# Substitutions in a nanobody modelled against a cyanobacterial DUF4384 protein

The starting design was a nanobody (VHH) that rested all three CDR loops on a patch of strands and loops in a DUF4384 domain-containing protein from Cyanophyceae. All structures were predicted, and each binding outcome was computed from the modelled interface rather than measured.

Target sequence: MKINILKKSIIAFGISTIFLATPSHAQSAILTVNASEARGLNSKAIEIKVWTGRATAVDFSGVNERITQIFLADPTHFTYATDTSLDSGQATTVFLRKIQPLKFPNLTTTNITNLFVKTKTTDGKAHLYTFNLLYSNSSPAYSGLSLSNQTPLPDGREPTLQVGTFRRATINDIERGLVSAIRKGYTPPSDPVVTKVREFIALARNTSDKSLVEIAQNIKVSLPLLTELGLLGIEDNFKKPIPKQPTRF

Starting nanobody: QVQLAESGGGLVQAGGSLRLSCAASGRTYRAHAMGWFRQAPGKERDFVAGIYVNTSKTYYADSVKGRFTITRDNYKNTLYLQMDSLKPEDTAVYYCKGLFIHIETLDEEEVWGQGTLVTVSS

Here is the predicted structure of the unmutated complex.
């Protein structure tokens, strides 16, 4: 049974759900981006949007790579920082922000430029990531990007797990399902299964040559559990009713 | 907070050279762009030269191009202006200006130095 309280209750967002009164209630999602697509591959540039008054993160921790060099081709409207000094060898995240330029005569201003990020893997290989960096006047759609080693499926999608006859769940759907299950009391956050599912998610994001089924089997995570979490995550993403029955693991 | 301190001004004969320095202080900020401006007696403050630190791209007013060179020592956090082939028209108070970014918050701060006088005698 789907929860049918969402009829009029969807207006709850219109309430002074004060719980939403924060000025930073714009989309806070971190989008996952395929690392191979972002590395020097010339078929499609990855766009990074930056909004005034906000930072946009680019996170390499998901690929276990450390940032060694950053090149911002046109710094007039943009700046960056890293989570720690590049000289430390430990930086994994770039934070991008729009700025007002220091104006000089003949300064060409643009809303679009290139960002290049060099990294080093744990085994010492160098990678070069390329992005189109642009300023956007649209509503903020995300707070950052996270790089992942997953191999694109046909049409460049993330690997998926079949969760119904005609439905497939992404890793993000499974993660959202886990968060939803915990929030709704279906699964205690201290349950060992939560750790196991988070291990699955991390491994799935860092493994490009195995299916989600193979990964689950290798680390002994229940496929029926992942299927239910995937379904829950898909339904939660579309604001569908929450399952009434707690999922027991 | 950032502070800028200029030095190297003085009296020089036409055709001579001077080197101005601008030292920046401030542990929580980094230089994003810096520049030199000058104000001649009775005139408005004019742009002289600028640099964007990350790209090292430089910019010059037409009146000084080919005679002045802007450089920066990133380790010392010091901006320089090498002024060659000086003319009496170059007589002015020279000001350093910088755009600085807080290393953690990315907040920006524009800062002026106090100025250093350059007098070019005929």

Residues are numbered sequentially along each chain, without an antibody numbering scheme. In CDR1, R30 hydrogen-bonded to target T79 and the backbone of Y80. CDR2 and framework F47 covered target loop residues around P75 and F104. CDR3 ran from target L102 to the strands bearing A81, F95 and R97.

## H32Q + T105N

Binder H32 lay against target P75, T79 and I99 and hydrogen-bonded to the P75 backbone, while the backbone of binder T105 bonded to target R97. With glutamine and asparagine in their places, computed binding went down sharply. The candidate could not be placed reliably on the target. Losing the flat histidine ring may have removed a support, although the two substitutions were not separated.

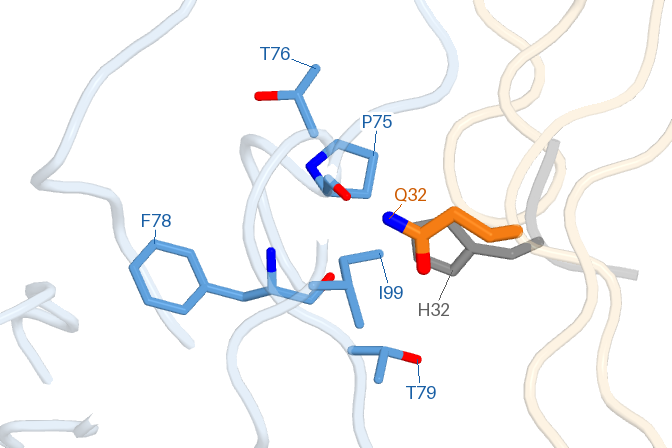
H32Q is overlaid on the parent pose near target P75, T79 and I99, with the old side chain gray, the new one orange and target residues blue. Here and below, any dashes link polar atoms that lie close in one sampled model; the text goes by what most predictions agree on, which may be fewer bonds.

## N54E + T105N

This candidate paired the same change at T105, whose backbone met target R97, with glutamate in place of CDR2 residue N54, which only grazed target L72 and Y80. The modelled interaction became much stronger, and the candidate became the parent sequence. E54 packed against target Y80 and hydrogen-bonded to it, while N105 kept the backbone bond. The longer reach of glutamate was a plausible cause, but a contribution from N105 could not be excluded.

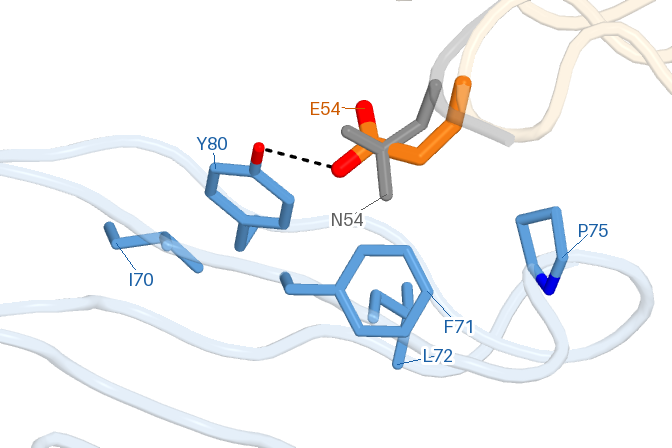
N54E is shown beside target F71, L72 and Y80.

## G35A + Y59K

Binder G35 had only marginal contact with target F104, whereas Y59 in CDR2 rested on F104 and L107. Replacing them with alanine and lysine was predicted to destabilize the complex severely, and no dependable pose emerged. A flexible, charged lysine probably suited this nonpolar patch less than an aromatic ring did, and the added methyl at position 35 may also have caused crowding.

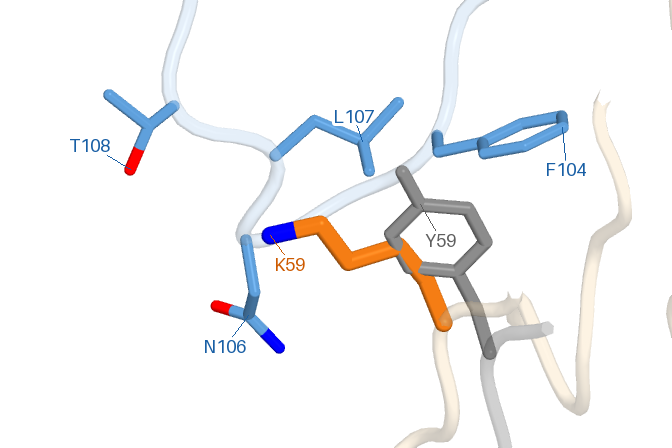
Y59K is shown with target F104, N106 and L107.

## L106I

In CDR3, L106 spread across target T79, Y80, A81, F95 and R97. The candidate carrying its isomer, isoleucine, scored far below the parent sequence. I106 gained contact with target L96 and a backbone hydrogen bond to R97 but left T79, and binder E108 lost its bond to the target Q100 backbone. Branching closer to the main chain may have changed how this stretch of CDR3 settled, at a cost the new contacts did not repay.

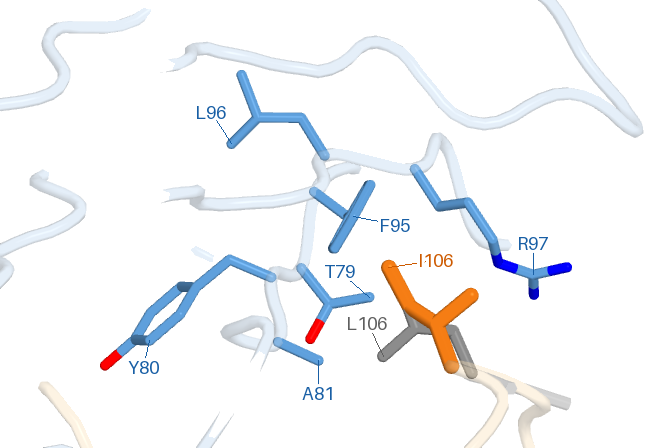
L106I is shown among target T79, A81, F95, L96 and R97.

## L99A

L99, also in CDR3, leaned on target L102. Shortening it to alanine made the modelled interaction much weaker. A99 still reached L102, but binder H32 no longer packed against target T79, nor binder L106 against target Y80. The leucine therefore seemed to help seat other parts of the interface.

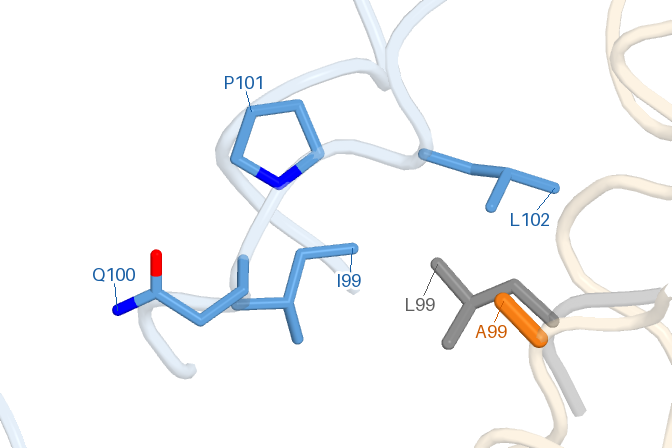
L99A is shown next to target I99, Q100, P101 and L102.

## Y52M + N105T

Binder Y52 contacted target P75, T76 and F104 and hydrogen-bonded to the L102 backbone; binder N105 bonded to target R97 through its main chain. With methionine at 52 and threonine restored at 105, computed binding fell steeply. T105 kept its bond. M52 touched P75, L102 and F104 but lost T76 and the hydrogen bond, and binder K97 came away from target L102. The missing tyrosine ring and hydroxyl offered a likely explanation, though the reversion may have contributed.

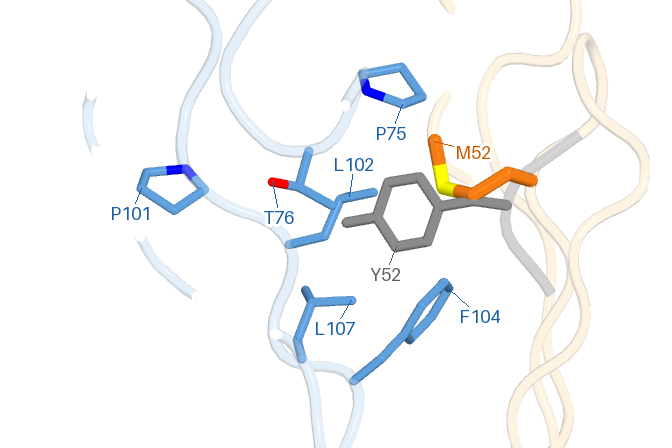
Y52M is shown with target P75, T76, L102 and F104.

## I51T + E108M

Threonine replaced binder I51, which only brushed target F104, and methionine replaced binder E108, which lay on target I99 and hydrogen-bonded to the Q100 backbone. The pair scored far below the parent sequence. M108 retained the packing without the bond, and new contacts from binder R30 to target Y80 and binder E54 to target F71 and L72 did not compensate. Position 108 may have needed a polar tip, or threonine may have disturbed the packing beneath CDR2.

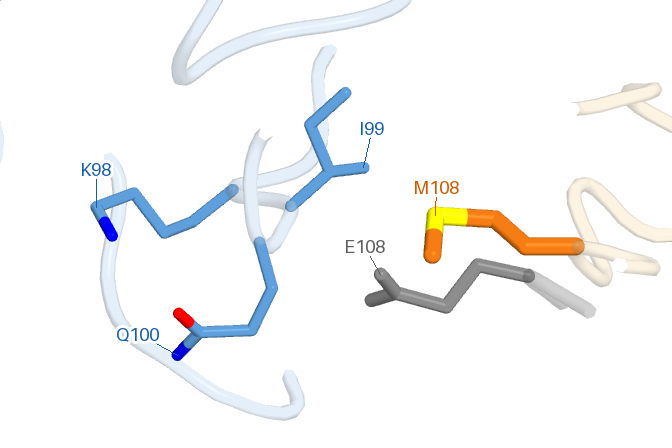
E108M is shown beside target K98, I99 and Q100.

## M34L + Y59D

Binder M34 sat at the fringe of target L102 and F104, and binder Y59 covered target F104 and L107. Introducing leucine and aspartate greatly weakened the modelled interaction and left the binding orientation uncertain. As with lysine, a charge at position 59 probably matched the hydrophobic surface poorly, although both charged variants carried a second substitution.

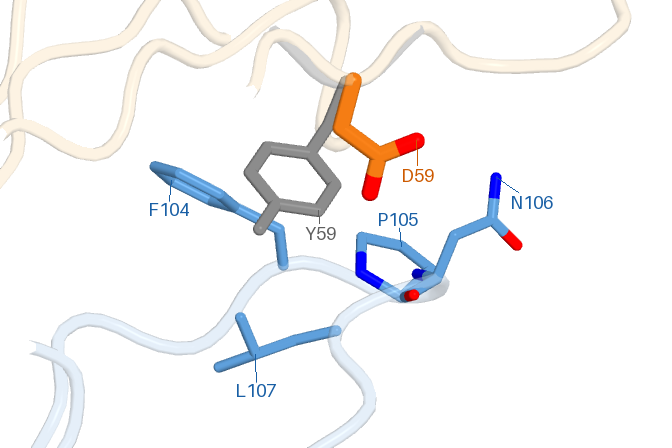
Y59D is overlaid on the parent pose near target F104, P105 and L107.

## E108Q

Binder E108, which met target I99 and the Q100 backbone, was changed to its amide counterpart. Computed binding went up, and the substitution joined N54E + T105N in the parent sequence. Q108 kept both the I99 contact and the hydrogen bond, and it also packed against Q100. Glutamine has a similar length to glutamate but is uncharged and can both donate and accept hydrogen bonds, which may have suited this exposed backbone better.

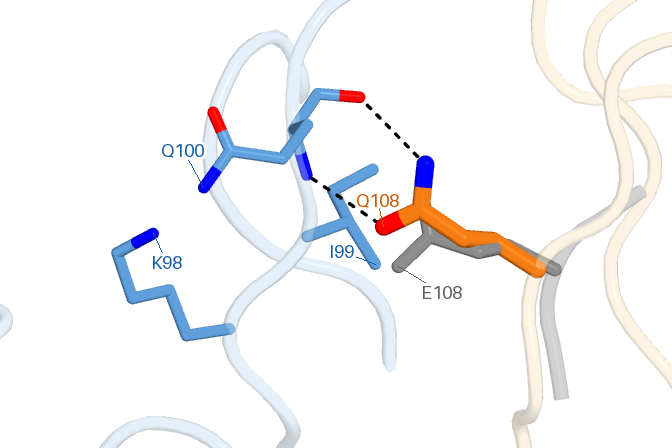
E108Q is shown beside target K98, I99 and Q100.

## A33V + I103W

Binder A33 sat against target L102, and binder I103 scarcely reached target A81. Enlarging them to valine and tryptophan was predicted to destabilize the complex considerably. The pose shifted: V33 added target F104, while W103 met target Y80 and T82 and formed a main-chain hydrogen bond with T82. Other contacts appeared too, but binder Y52 lost its bond to target L102, binder L99 its packing there, and binder N105 its bond to target R97. The extra bulk appeared to trade established contacts for less useful ones.

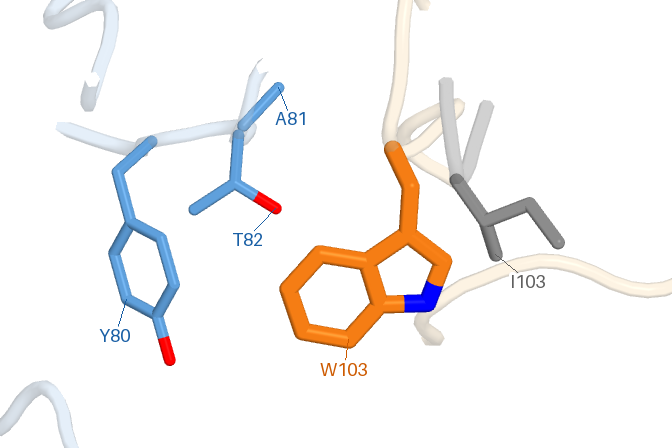
I103W is shown near target Y80, A81 and T82, with the parent binder overlaid on the new pose.

## G98P

At the base of CDR3, G98 made only glancing contact with target L102. With proline there, computed binding dropped a long way, and the complex had no trustworthy pose. Proline restricts the backbone and lacks an amide hydrogen, so it may have distorted the strand leading into CDR3.

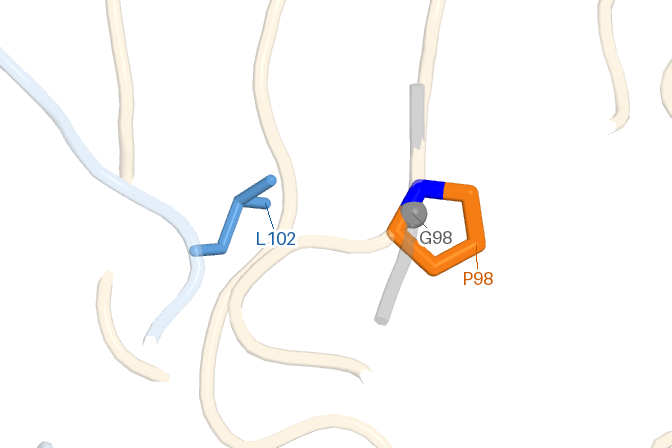
G98P is overlaid on the parent pose beside target L102.

## H32V + Y52Q

Binder H32 and Y52 both lay against target P75, and they hydrogen-bonded to the backbones of target P75 and L102, respectively. The modelled interaction was far weaker with valine and glutamine at these positions. No reliable placement was found, so individual contacts could not be compared. Removing both rings plausibly left the P75 loop without a close-fitting partner.

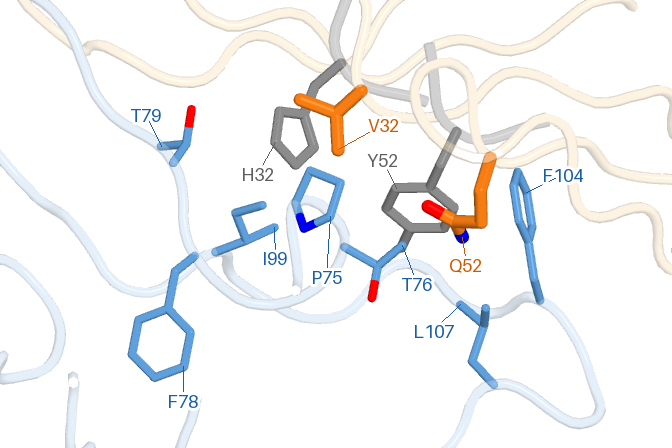
H32V + Y52Q is shown around target P75, T76, T79, I99 and F104.

## Y52F + L99W

Binder Y52 and L99 both touched target L102, with the tyrosine also bonding to its backbone. Phenylalanine at 52 and tryptophan at 99 put the candidate far below the parent sequence in computed binding. F52 kept its packing and added target L107 but lacked the hydrogen bond, and W99 extended to target F104. Meanwhile, binder A33 and K97 lost target L102, and binder L106 lost target T79. The absent hydroxyl, the bulky indole or both could have been responsible.

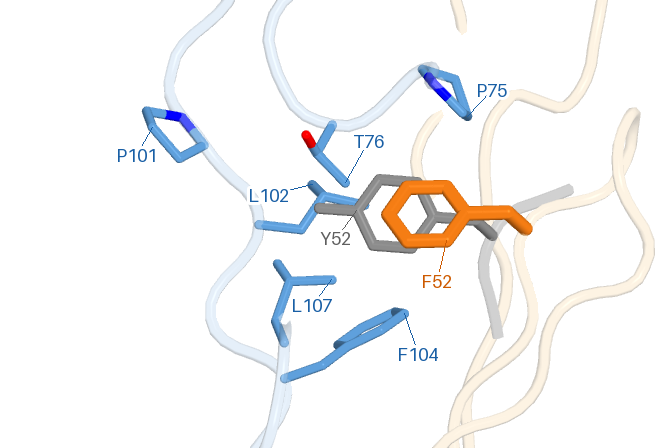
Y52F is shown with target P75, T76, L102, F104 and L107.

## L99F

Here only binder L99, against target L102, was changed. Phenylalanine was predicted to destabilize the complex markedly. F99 still touched L102, but binder A33 and K97 no longer did, and binder Y52 lost its hydrogen bond. Together with the alanine and tryptophan candidates, this suggested that leucine was about the size that let neighboring residues close around L102.

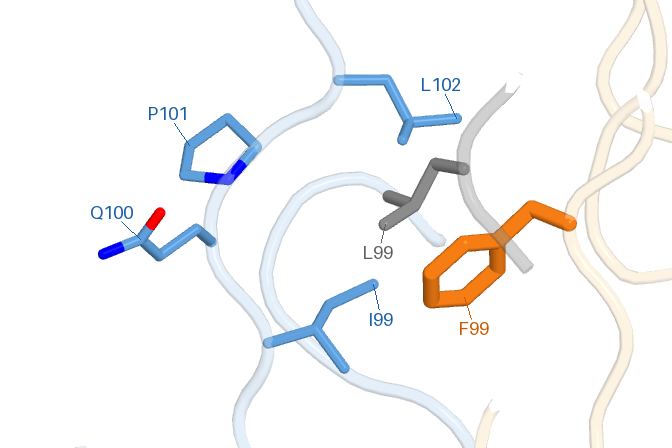
L99F is shown next to target I99, Q100, P101 and L102.

## G35F + I101V

Binder G35 lay just within reach of target L102, and binder I101 rested on target T79. Computed binding went down heavily when they became phenylalanine and valine, and the pose was unresolved. Both candidates that added a side chain at position 35 fared this way, hinting at limited room, though the shorter valine might also have covered T79 less well.

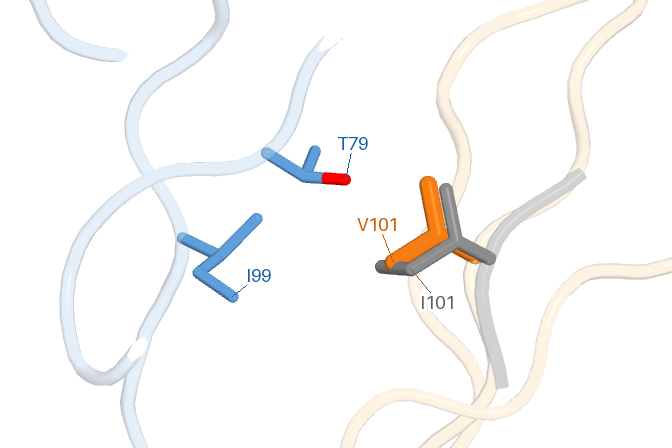
I101V is overlaid on the parent pose near target T79 and I99.

## S56G + D107E

Binder S56 had no consistent contact with the target, whereas binder D107 formed a salt bridge with target R97. With glycine and glutamate in their places, computed binding was essentially unchanged, and the parent sequence was retained. G56 stayed out of the interface, and E107 only skimmed R97. The salt bridge thus seemed to contribute little, unless the glycine offset its loss.

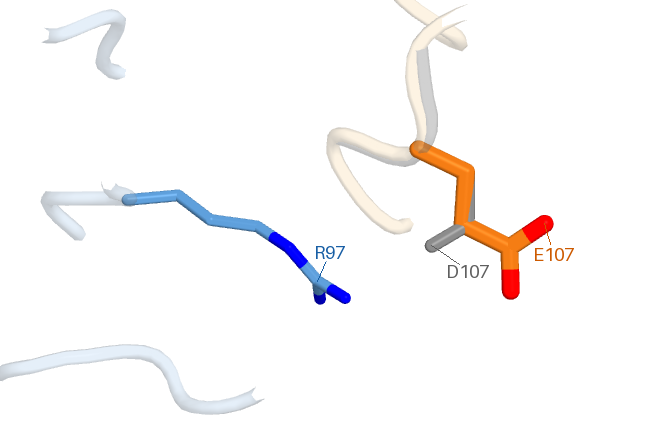
D107E is shown with target R97.

## M34E + Y52H

Glutamate replaced binder M34, at the edge of target L102 and F104, and histidine replaced binder Y52, which spanned target P75, T76, L102 and F104. The modelled interaction weakened greatly. E34 remained peripheral, H52 kept only T76, and binder Q108 lost its packing against target Q100. The smaller ring apparently could not bridge the two target loops, and a charge at the usually buried position 34 may have added strain.

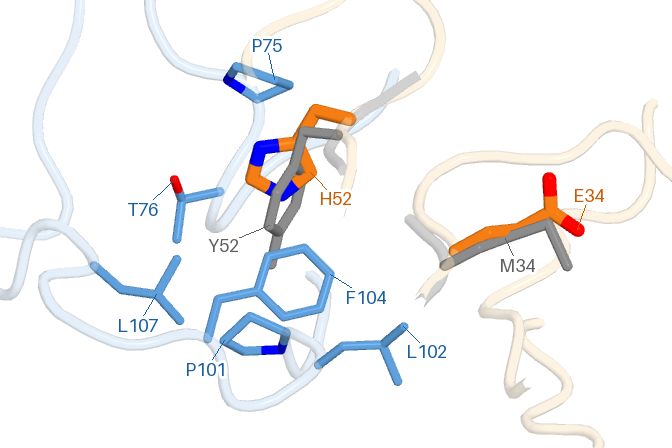
M34E + Y52H is shown with target P75, T76, L102 and F104.

## The final design: N54E + T105N + E108Q

The best design carried N54E + T105N + E108Q. It scored far above the starting nanobody, and its interface was predicted with confidence.

Final nanobody: QVQLAESGGGLVQAGGSLRLSCAASGRTYRAHAMGWFRQAPGKERDFVAGIYVETSKTYYADSVKGRFTITRDNYKNTLYLQMDSLKPEDTAVYYCKGLFIHIENLDQEEVWGQGTLVTVSS

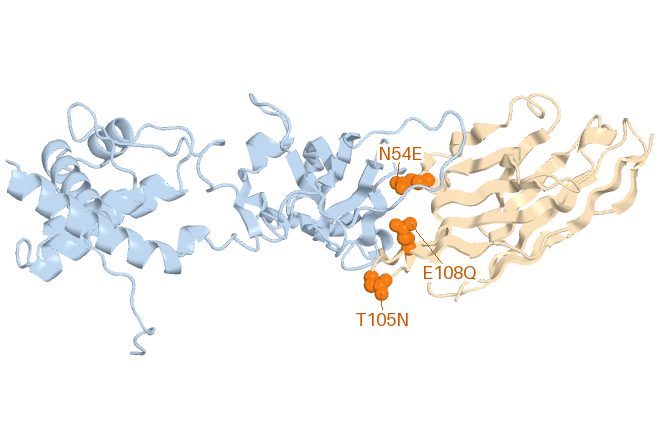
The final complex is shown with the target pale blue, the binder pale orange and the side chains of E54, N105 and Q108 as orange spheres.

The predictions favored a binder that covered the target's nonpolar loop residues while hydrogen-bonding to the nearby backbone. Binder H32 and Y52 did both around target P75 and L102, and the aromatic binder residues F47 and Y59 covered target F104. Much of the evidence for H32, Y52 and Y59 came from paired substitutions. Single substitutions gave firmer support for leucine at binder position 99 against target L102, leucine at 106 across the strands, and neutral, polar glutamine at 108 beside target Q100. Binder R30 and E54 supplied hydrogen bonds around target T79 and Y80, although E54 was favored only as tested, alongside N105.

The models argued against candidates that removed the ring at binder position 32, replaced tyrosine at 52, put a charge at 59, resized 99, moved the branch at 106 or filled in the glycines at 35 and 98. Bulkier side chains were disfavored where their new contacts displaced the existing fit around target L102.